Student: The target is a Sel1 domain protein repeat-containing protein from Chlorobiaceae.

Its sequence is: MMKKSVTFFFCLMLFFGTAIADSREKIEETQLKAEQGNAQAQNKLGVFYEIGLGINQDDREAVKWYRLAAEQGYAEAQFNLGEMYEEGRGVQQDKPTAKAWYREACKNGWECGCKKLKLMDDDDCG

The starting minibinder is: MSEEEAIEFLLRILRKAFHKFAKSPEAPELIKERYEKALEEVEATDDPEEREAIVEKFYNEVLQ

Predicted complex (target, then binder):
Amino acid sequence: MMKKSVTFFFCLMLFFGTAIADSREKIEETQLKAEQGNAQAQNKLGVFYEIGLGINQDDREAVKWYRLAAEQGYAEAQFNLGEMYEEGRGVQQDKPTAKAWYREACKNGWECGCKKLKLMDDDDCG
Amino acid sequence: MSEEEAIEFLLRILRKAFHKFAKSPEAPELIKERYEKALEEVEATDDPEEREAIVEKFYNEVLQ
């Protein structure tokens, strides 16, 4: 009886502690890798800030991290940064700069960047 | 698909959905809740085919 009760409490403690610790460690691990220059982590951290996922939402921080990844040639971040400039989120709106980042993303294999270029080159926007 | 790949796809879907529905305050919170559930399901299975199904389900729930 006591062994079953101790095992039950032990499993419960491990479950809650592990789940909470894992979520916090994943964010902190991503931040550490991003600070060390990992472009994928920098892009992920940008998304966390843009959406407010586990961190207070902050478009300026999102742009900072996207730019670091984009300057390393990370195509997804180049596209994401382009969208921030196109919409004026976390930076002053600047469609020529957005177009330049979409071109870089396209060159680096991010197809959505290529599609954005076609839409922006066509002035036929309703 | 691997656990890491599924998590990457879930995050891309979440960001796209956030951009599509950002004008509604309730929609962003609902989408985040569905993302967290999908993430838990991906982390709970060792079956690559179940991970693909979870990612597809999340896509359909938030982008269709």

All structures and binding outcomes here are computed predictions, not laboratory measurements.

What happens when the binder takes L11->T and L14->M together?

Tutor: The pair is expected to make little difference, so the starting design remains our reference, the best so far. Both positions lie on the binder's first helix. L11 rests against the target's V47 and F48, while the smaller threonine reaches only V47. Methionine, hydrophobic like the L14 it replaces, still covers the target's I51 and L53.

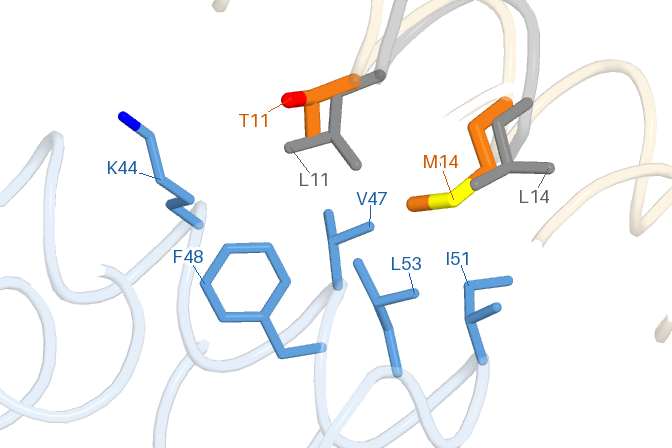
Binder mutations L11->T and L14->M with target V47, F48, I51 and L53; old side chains are gray, new ones orange and target residues blue. These views use one predicted model apiece and draw its polar contacts as dashes; the text goes by what most predictions agree on, which may be fewer bonds.

Student: What about R12->Y, on the same helix?

Tutor: Predicted binding is about the same, and the reference stands. R12 lies against the target's E76 and W110 and forms a salt bridge with E76. Tyrosine gives up E76 but keeps W110, which suggests that a broad, flat group against the tryptophan can serve without a positive charge.

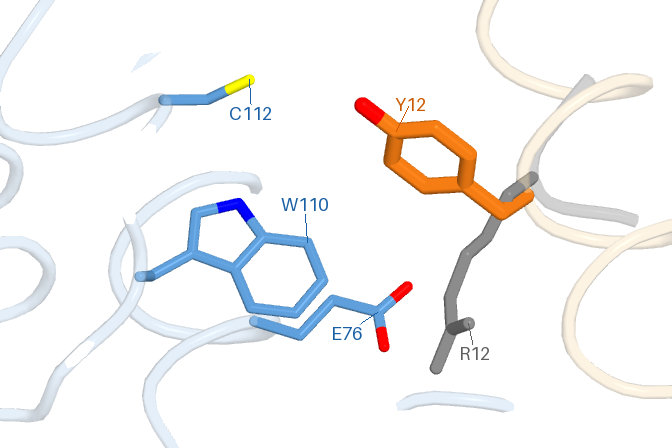
Binder mutation R12->Y with target E76, W110 and C112.

Student: And R12->Q?

Tutor: That is expected to hurt badly. The mutant has no reliable placement on the target, so its contacts cannot be read. Glutamine is neutral and shorter than arginine, and may offer neither a charge for the target's E76 nor enough surface for W110.

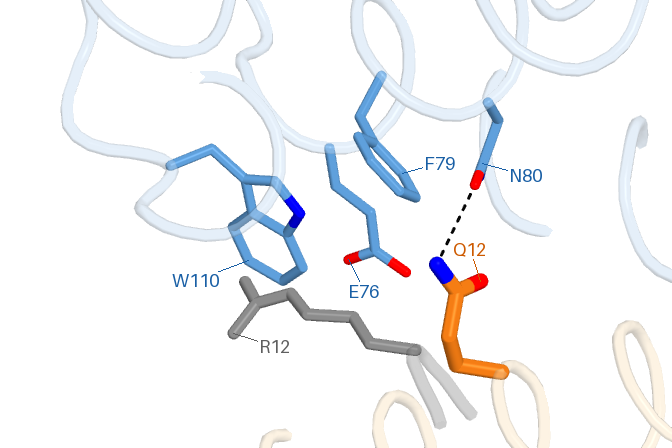
Binder mutation R12->Q with target E76, F79, N80 and W110.

Student: How does L11->E fare together with E43->R?

Tutor: They are expected to hurt a great deal, and the bound arrangement becomes uncertain. The first puts a charge where leucine met the target's hydrophobic V47 and F48. The second, on the binder's second helix, turns the salt-bridge partner of target K26 into a like charge. Either could be responsible, and this mutant cannot separate them.

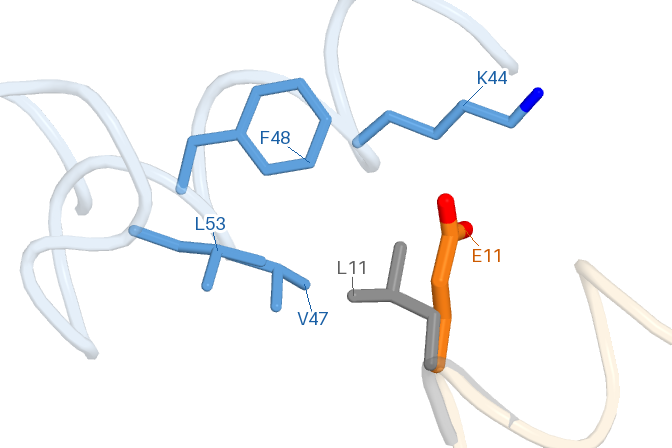
Binder mutation L11->E, overlaid on the reference pose, with target K44, V47, F48 and L53.

Student: What does Y35->W do on the second helix?

Tutor: It is expected to hurt. Y35 leans on L53 in a loop of the target, and with tryptophan no dependable complex emerges. Both residues are aromatic, so perhaps the size or shape of the ring matters here.

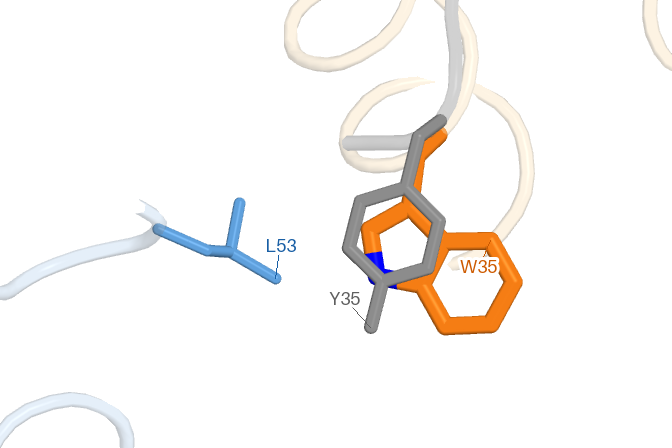
Binder mutation Y35->W, overlaid on the reference pose, with target L53.

Student: Suppose R15->G is combined with Y35->R.

Tutor: This pair is expected to hurt severely, leaving no clear binding mode. R15, on the first helix, makes salt bridges to the target's E50 and E83, hydrogen bonds to its Y66 and N80, and packing contacts with V47 and N80. Glycine has no side chain to do any of that and tends to loosen helices. Meanwhile, position 35 trades a ring for a charge beside target L53, so neither mutation can be blamed alone.

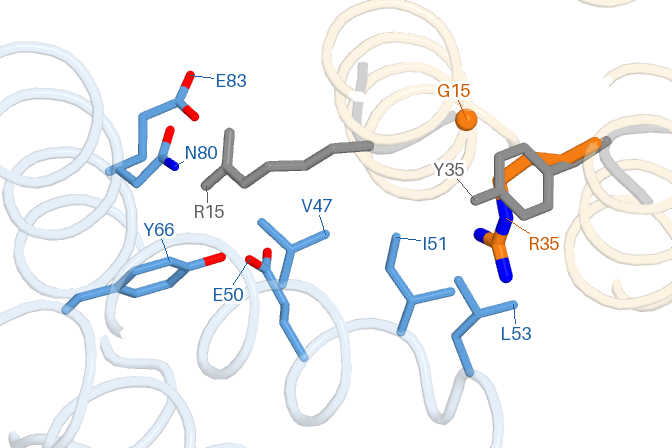
Binder mutations R15->G and Y35->R, overlaid on the reference pose, with target E50, L53, Y66, N80 and E83.

Student: What about R15->Q by itself?

Tutor: It too is expected to hurt greatly, and this time position 15 is isolated. The binder's position on the target is no longer well defined. Glutamine can form hydrogen bonds, but it probably lacks the reach, as well as the charge, to link the target's E50 and E83.

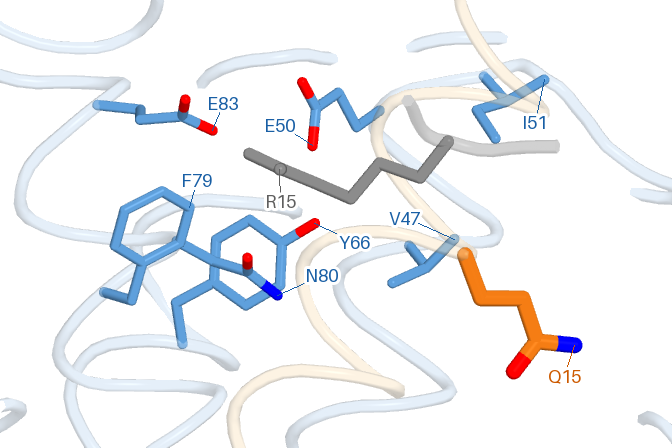
Binder mutation R15->Q, overlaid on the reference pose, with target E50, Y66, N80 and E83.

Student: How does L14->R turn out?

Tutor: Arginine there is expected to hurt a lot, with no trustworthy complex to inspect. L14 sits against the target's I51 and L53. Since methionine is tolerated in the earlier double mutant, the likely problem is bringing a charged group onto a hydrophobic patch.

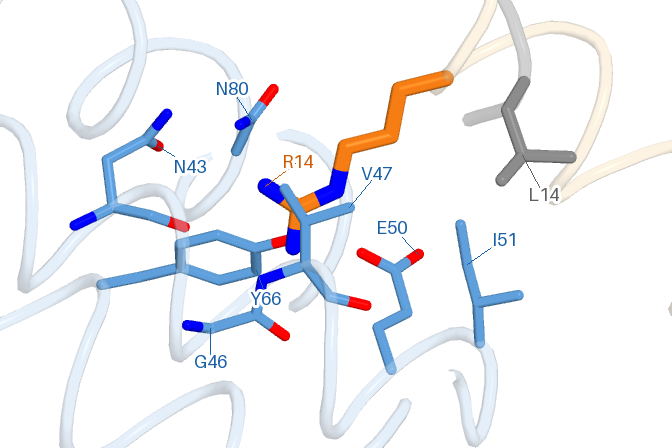
Binder mutation L14->R, overlaid on the reference pose, with target V47, E50, I51 and Y66.

Student: And P28->K, in the second helix?

Tutor: It is expected to help greatly, and this mutant becomes the reference. Neither proline nor lysine makes a lasting contact with the target, so contacts do not explain the gain. Proline restricts the backbone and lacks an amide hydrogen, so replacing it might let the helix settle better, but that is only an inference.

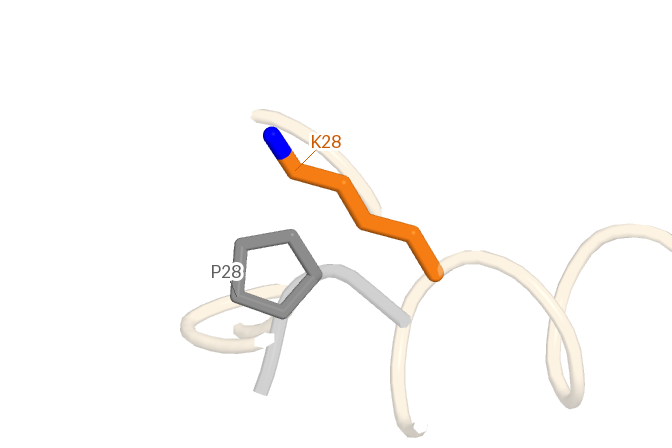
Binder mutation P28->K, with no target residue near enough to be drawn.

Student: With K28 in place, what does R15->L do?

Tutor: It is expected to hurt sharply. Leucine does fit against the target's V47, E50 and I51, but arginine's salt bridges and hydrogen bonds are gone. The binder's H19 also loses a hydrogen bond to target E87. Hydrophobic contact seems a poor substitute for a positive charge in this acidic site.

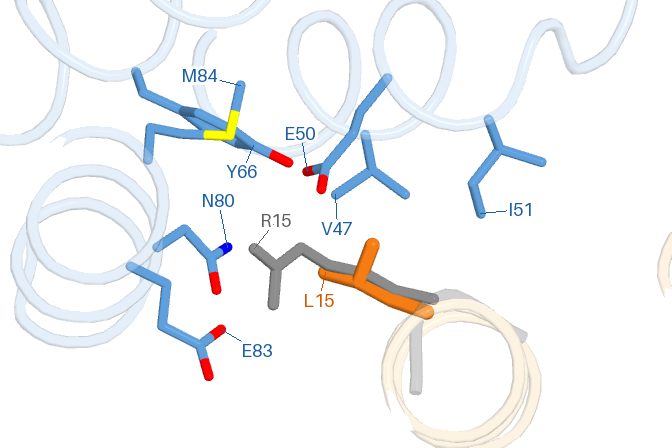
Binder mutation R15->L with target V47, E50, I51, Y66, N80 and E83.

Student: What comes of F18->Y, further along the first helix?

Tutor: This one is expected to help, and it joins K28 in the reference. The ring stays against the target's I51, and the new hydroxyl makes a hydrogen bond to that residue's backbone, a plausible source of the gain. Nearby, binder H19 gains packing with target E50 and loses its hydrogen bond to E87.

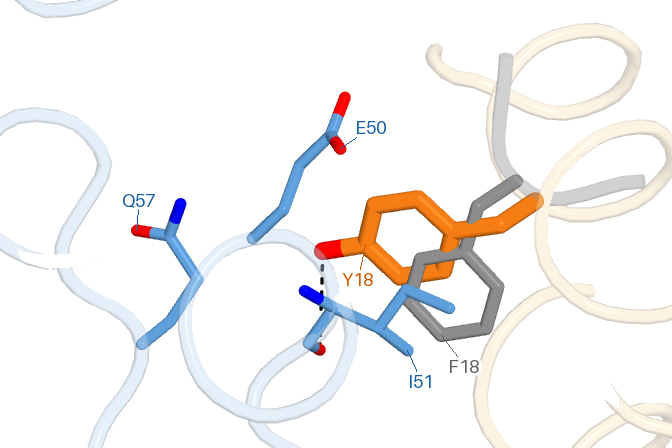
Binder mutation F18->Y with target E50, I51 and Q57.

Student: And E8->Y, toward the start of that helix?

Tutor: Tyrosine is expected to hurt. E8 hydrogen bonds to the target's Q40, whereas Y8 touches and hydrogen bonds to target E76 instead. Binder K16 also picks up contacts with D124 and G126 at the target's tail. These additions apparently do not make up for losing an acidic residue beside Q40.

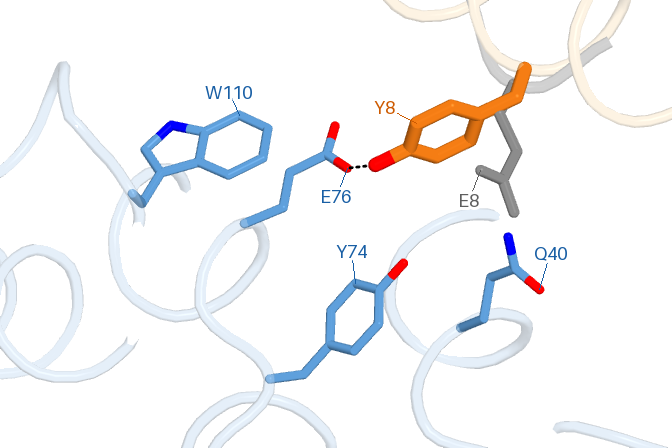
Binder mutation E8->Y with target Q40, Y74, E76 and W110.

Student: What is the prediction for R12->K?

Tutor: It is expected to hurt heavily. Lysine preserves the salt bridge and packing with target E76 but loses W110. Tyrosine does the reverse and is tolerated, so the tryptophan contact looks more important than the charge. Arginine's flat guanidinium group can supply both.

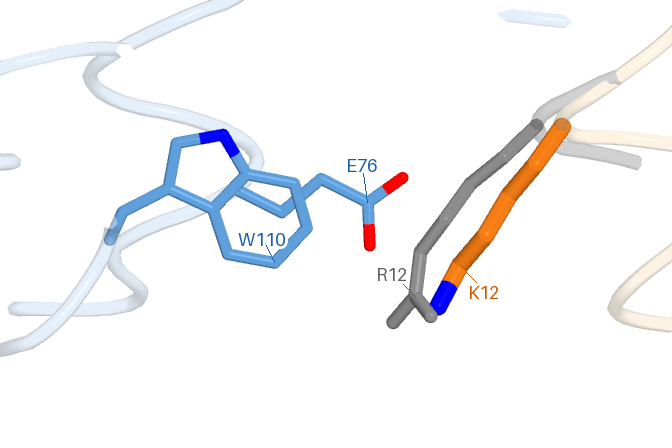
Binder mutation R12->K with target E76 and W110.

Student: How about E36->F, on the second helix?

Tutor: No real change is expected, so the reference keeps E36. Glutamate only grazes the target's S23 and L53, while phenylalanine settles against both. The added contact brings no evident benefit.

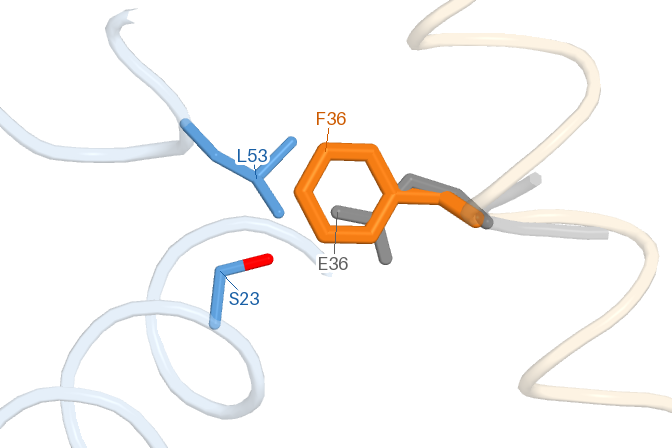
Binder mutation E36->F with target S23 and L53.

Student: What if the mutation is E8->D?

Tutor: It is expected to be about neutral and is not adopted here. The shorter aspartate retains the hydrogen bond to target Q40 and adds a salt bridge to target K44. Glutamate makes that bridge in the starting design, though not in the current reference, so either acid seems to suit the site.

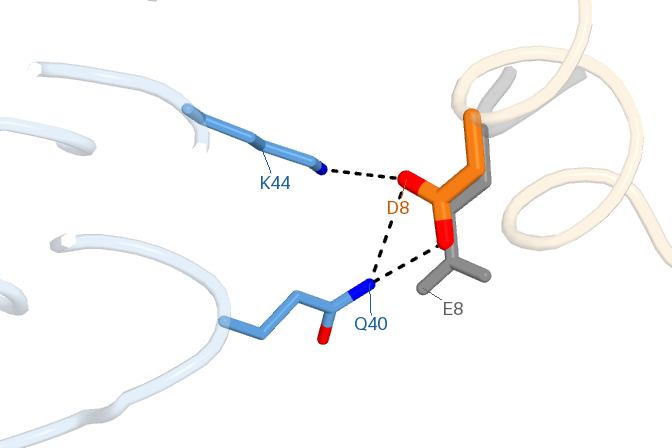
Binder mutation E8->D with target Q40 and K44.

Student: What do H19->F and K32->Q do together?

Tutor: They are expected to hurt badly, and no convincing bound structure remains. On the first helix, H19 hydrogen bonds to the target's E50 and lies against E50 and R89. On the second, K32 touches target I51 and hydrogen bonds to the backbone of I51 and G52. Phenylalanine cannot make histidine's hydrogen bond, and glutamine is shorter than lysine and uncharged, but each one's share of the damage is unknown.

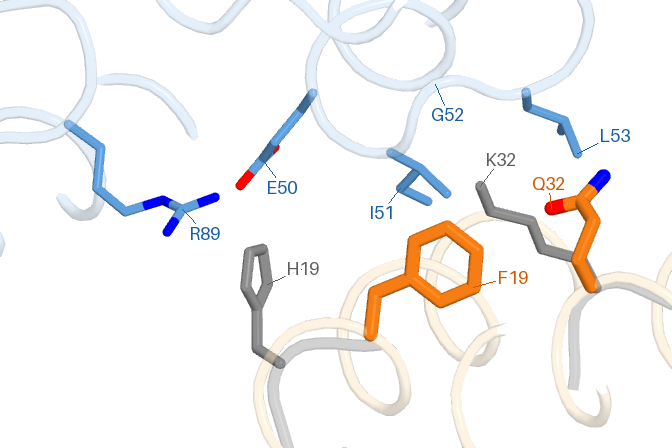
Binder mutations H19->F and K32->Q, overlaid on the reference pose, with target E50, I51, G52 and R89.

Student: And E36->K?

Tutor: It is expected neither to help nor to hurt, and the reference is unchanged. Glutamate's faint contact with target S23 and L53 gives way to no persistent contact at all. With acidic, aromatic and basic residues faring alike, this position appears to contribute little.

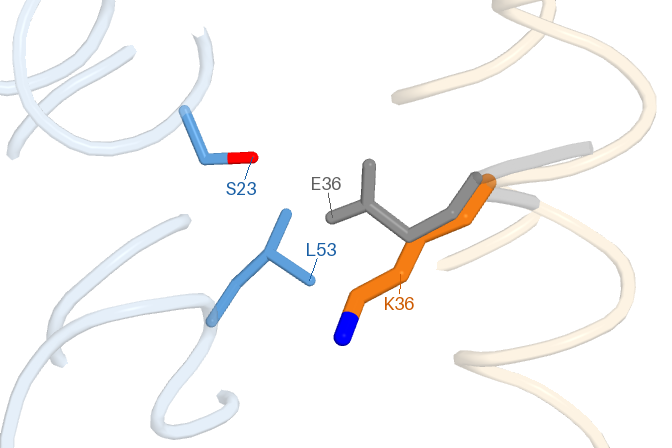
Binder mutation E36->K with target S23 and L53.

Student: Where does Y35->H lead?

Tutor: Histidine is expected to hurt. Its smaller, more polar ring only brushes target L53, where tyrosine makes a firm contact. Binder K32 also loses its packing and backbone hydrogen bond with target I51. Taken with the tryptophan result, this suggests that tyrosine is a good size for this loop.

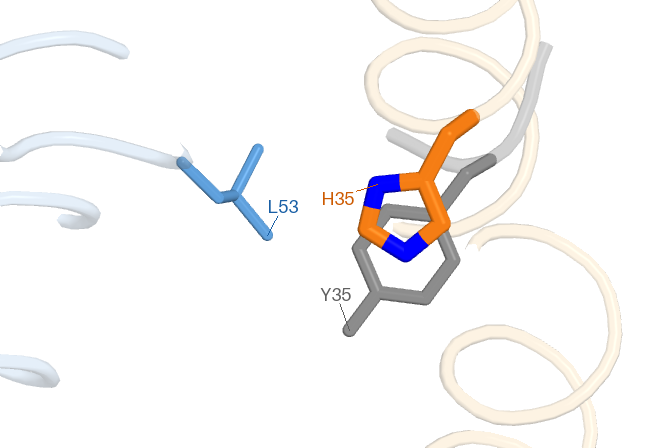
Binder mutation Y35->H with target L53.

Student: What about I7->E together with E8->D, both on the first helix?

Tutor: The combination is expected to help, and both mutations enter the reference. I7 has no stable contact, but E7 forms a salt bridge with the target's K26. D8 again keeps target Q40 and bridges to K44, while binder K32 loses its packing against target I51. Because E8->D alone is neutral on the same reference, the gain probably comes from I7->E, by itself or in concert with D8.

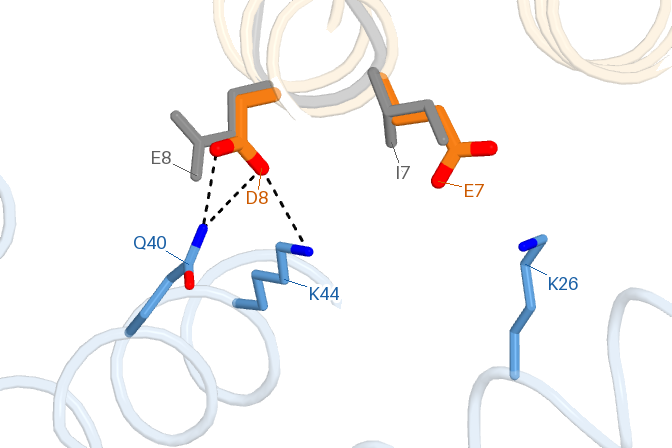
Binder mutations I7->E and E8->D with target K26, Q40 and K44.

Student: Which design comes out best overall?

Tutor: The one carrying I7->E, E8->D, F18->Y and P28->K. It is predicted to bind far better than the starting design, and its interface is modelled with confidence.

Its sequence is: MSEEEAEDFLLRILRKAYHKFAKSPEAKELIKERYEKALEEVEATDDPEEREAIVEKFYNEVLQ

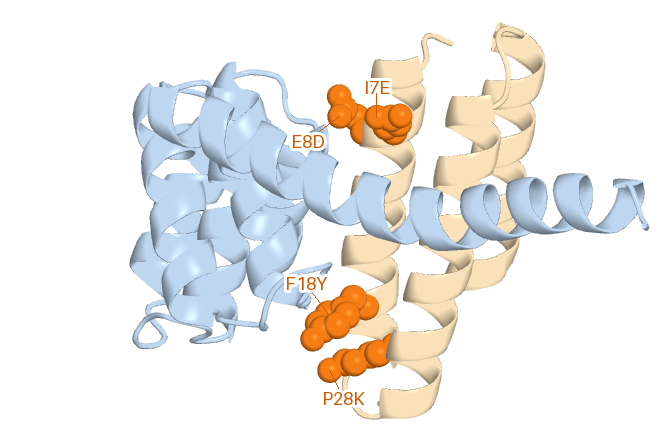
The whole final complex, with the target pale blue, the binder pale orange and side chains that differ from the start as orange spheres.

Student: So what does this target want from a binder?

Tutor: The predictions favor a first helix built around R15, whose charge and hydrogen bonds suit the target's E50, E83, Y66 and N80. Binder position 12 does best with a broad, flat group, arginine or tyrosine, against target W110. The target's hydrophobic V47, F48, I51 and L53 are covered by the binder's L11, L14, Y18 and Y35. Tyrosine is preferred to phenylalanine at 18, although its hydrogen bond does not persist in the final model.

Around this core, they favor acids at binder positions 7 and 8, facing the target's K26, Q40 and K44, and lysine over proline at binder position 28. The binder's H19, K32 and E43 make polar contacts that seem worth keeping, though none is mutated alone. Position 36 tolerates varied side chains.

They argue against replacing R15, putting lysine or glutamine at 12, placing tyrosine at 8, or exchanging Y35 for tryptophan or histidine. Charged side chains on the hydrophobic patch also look unfavorable, most clearly arginine at binder position 14.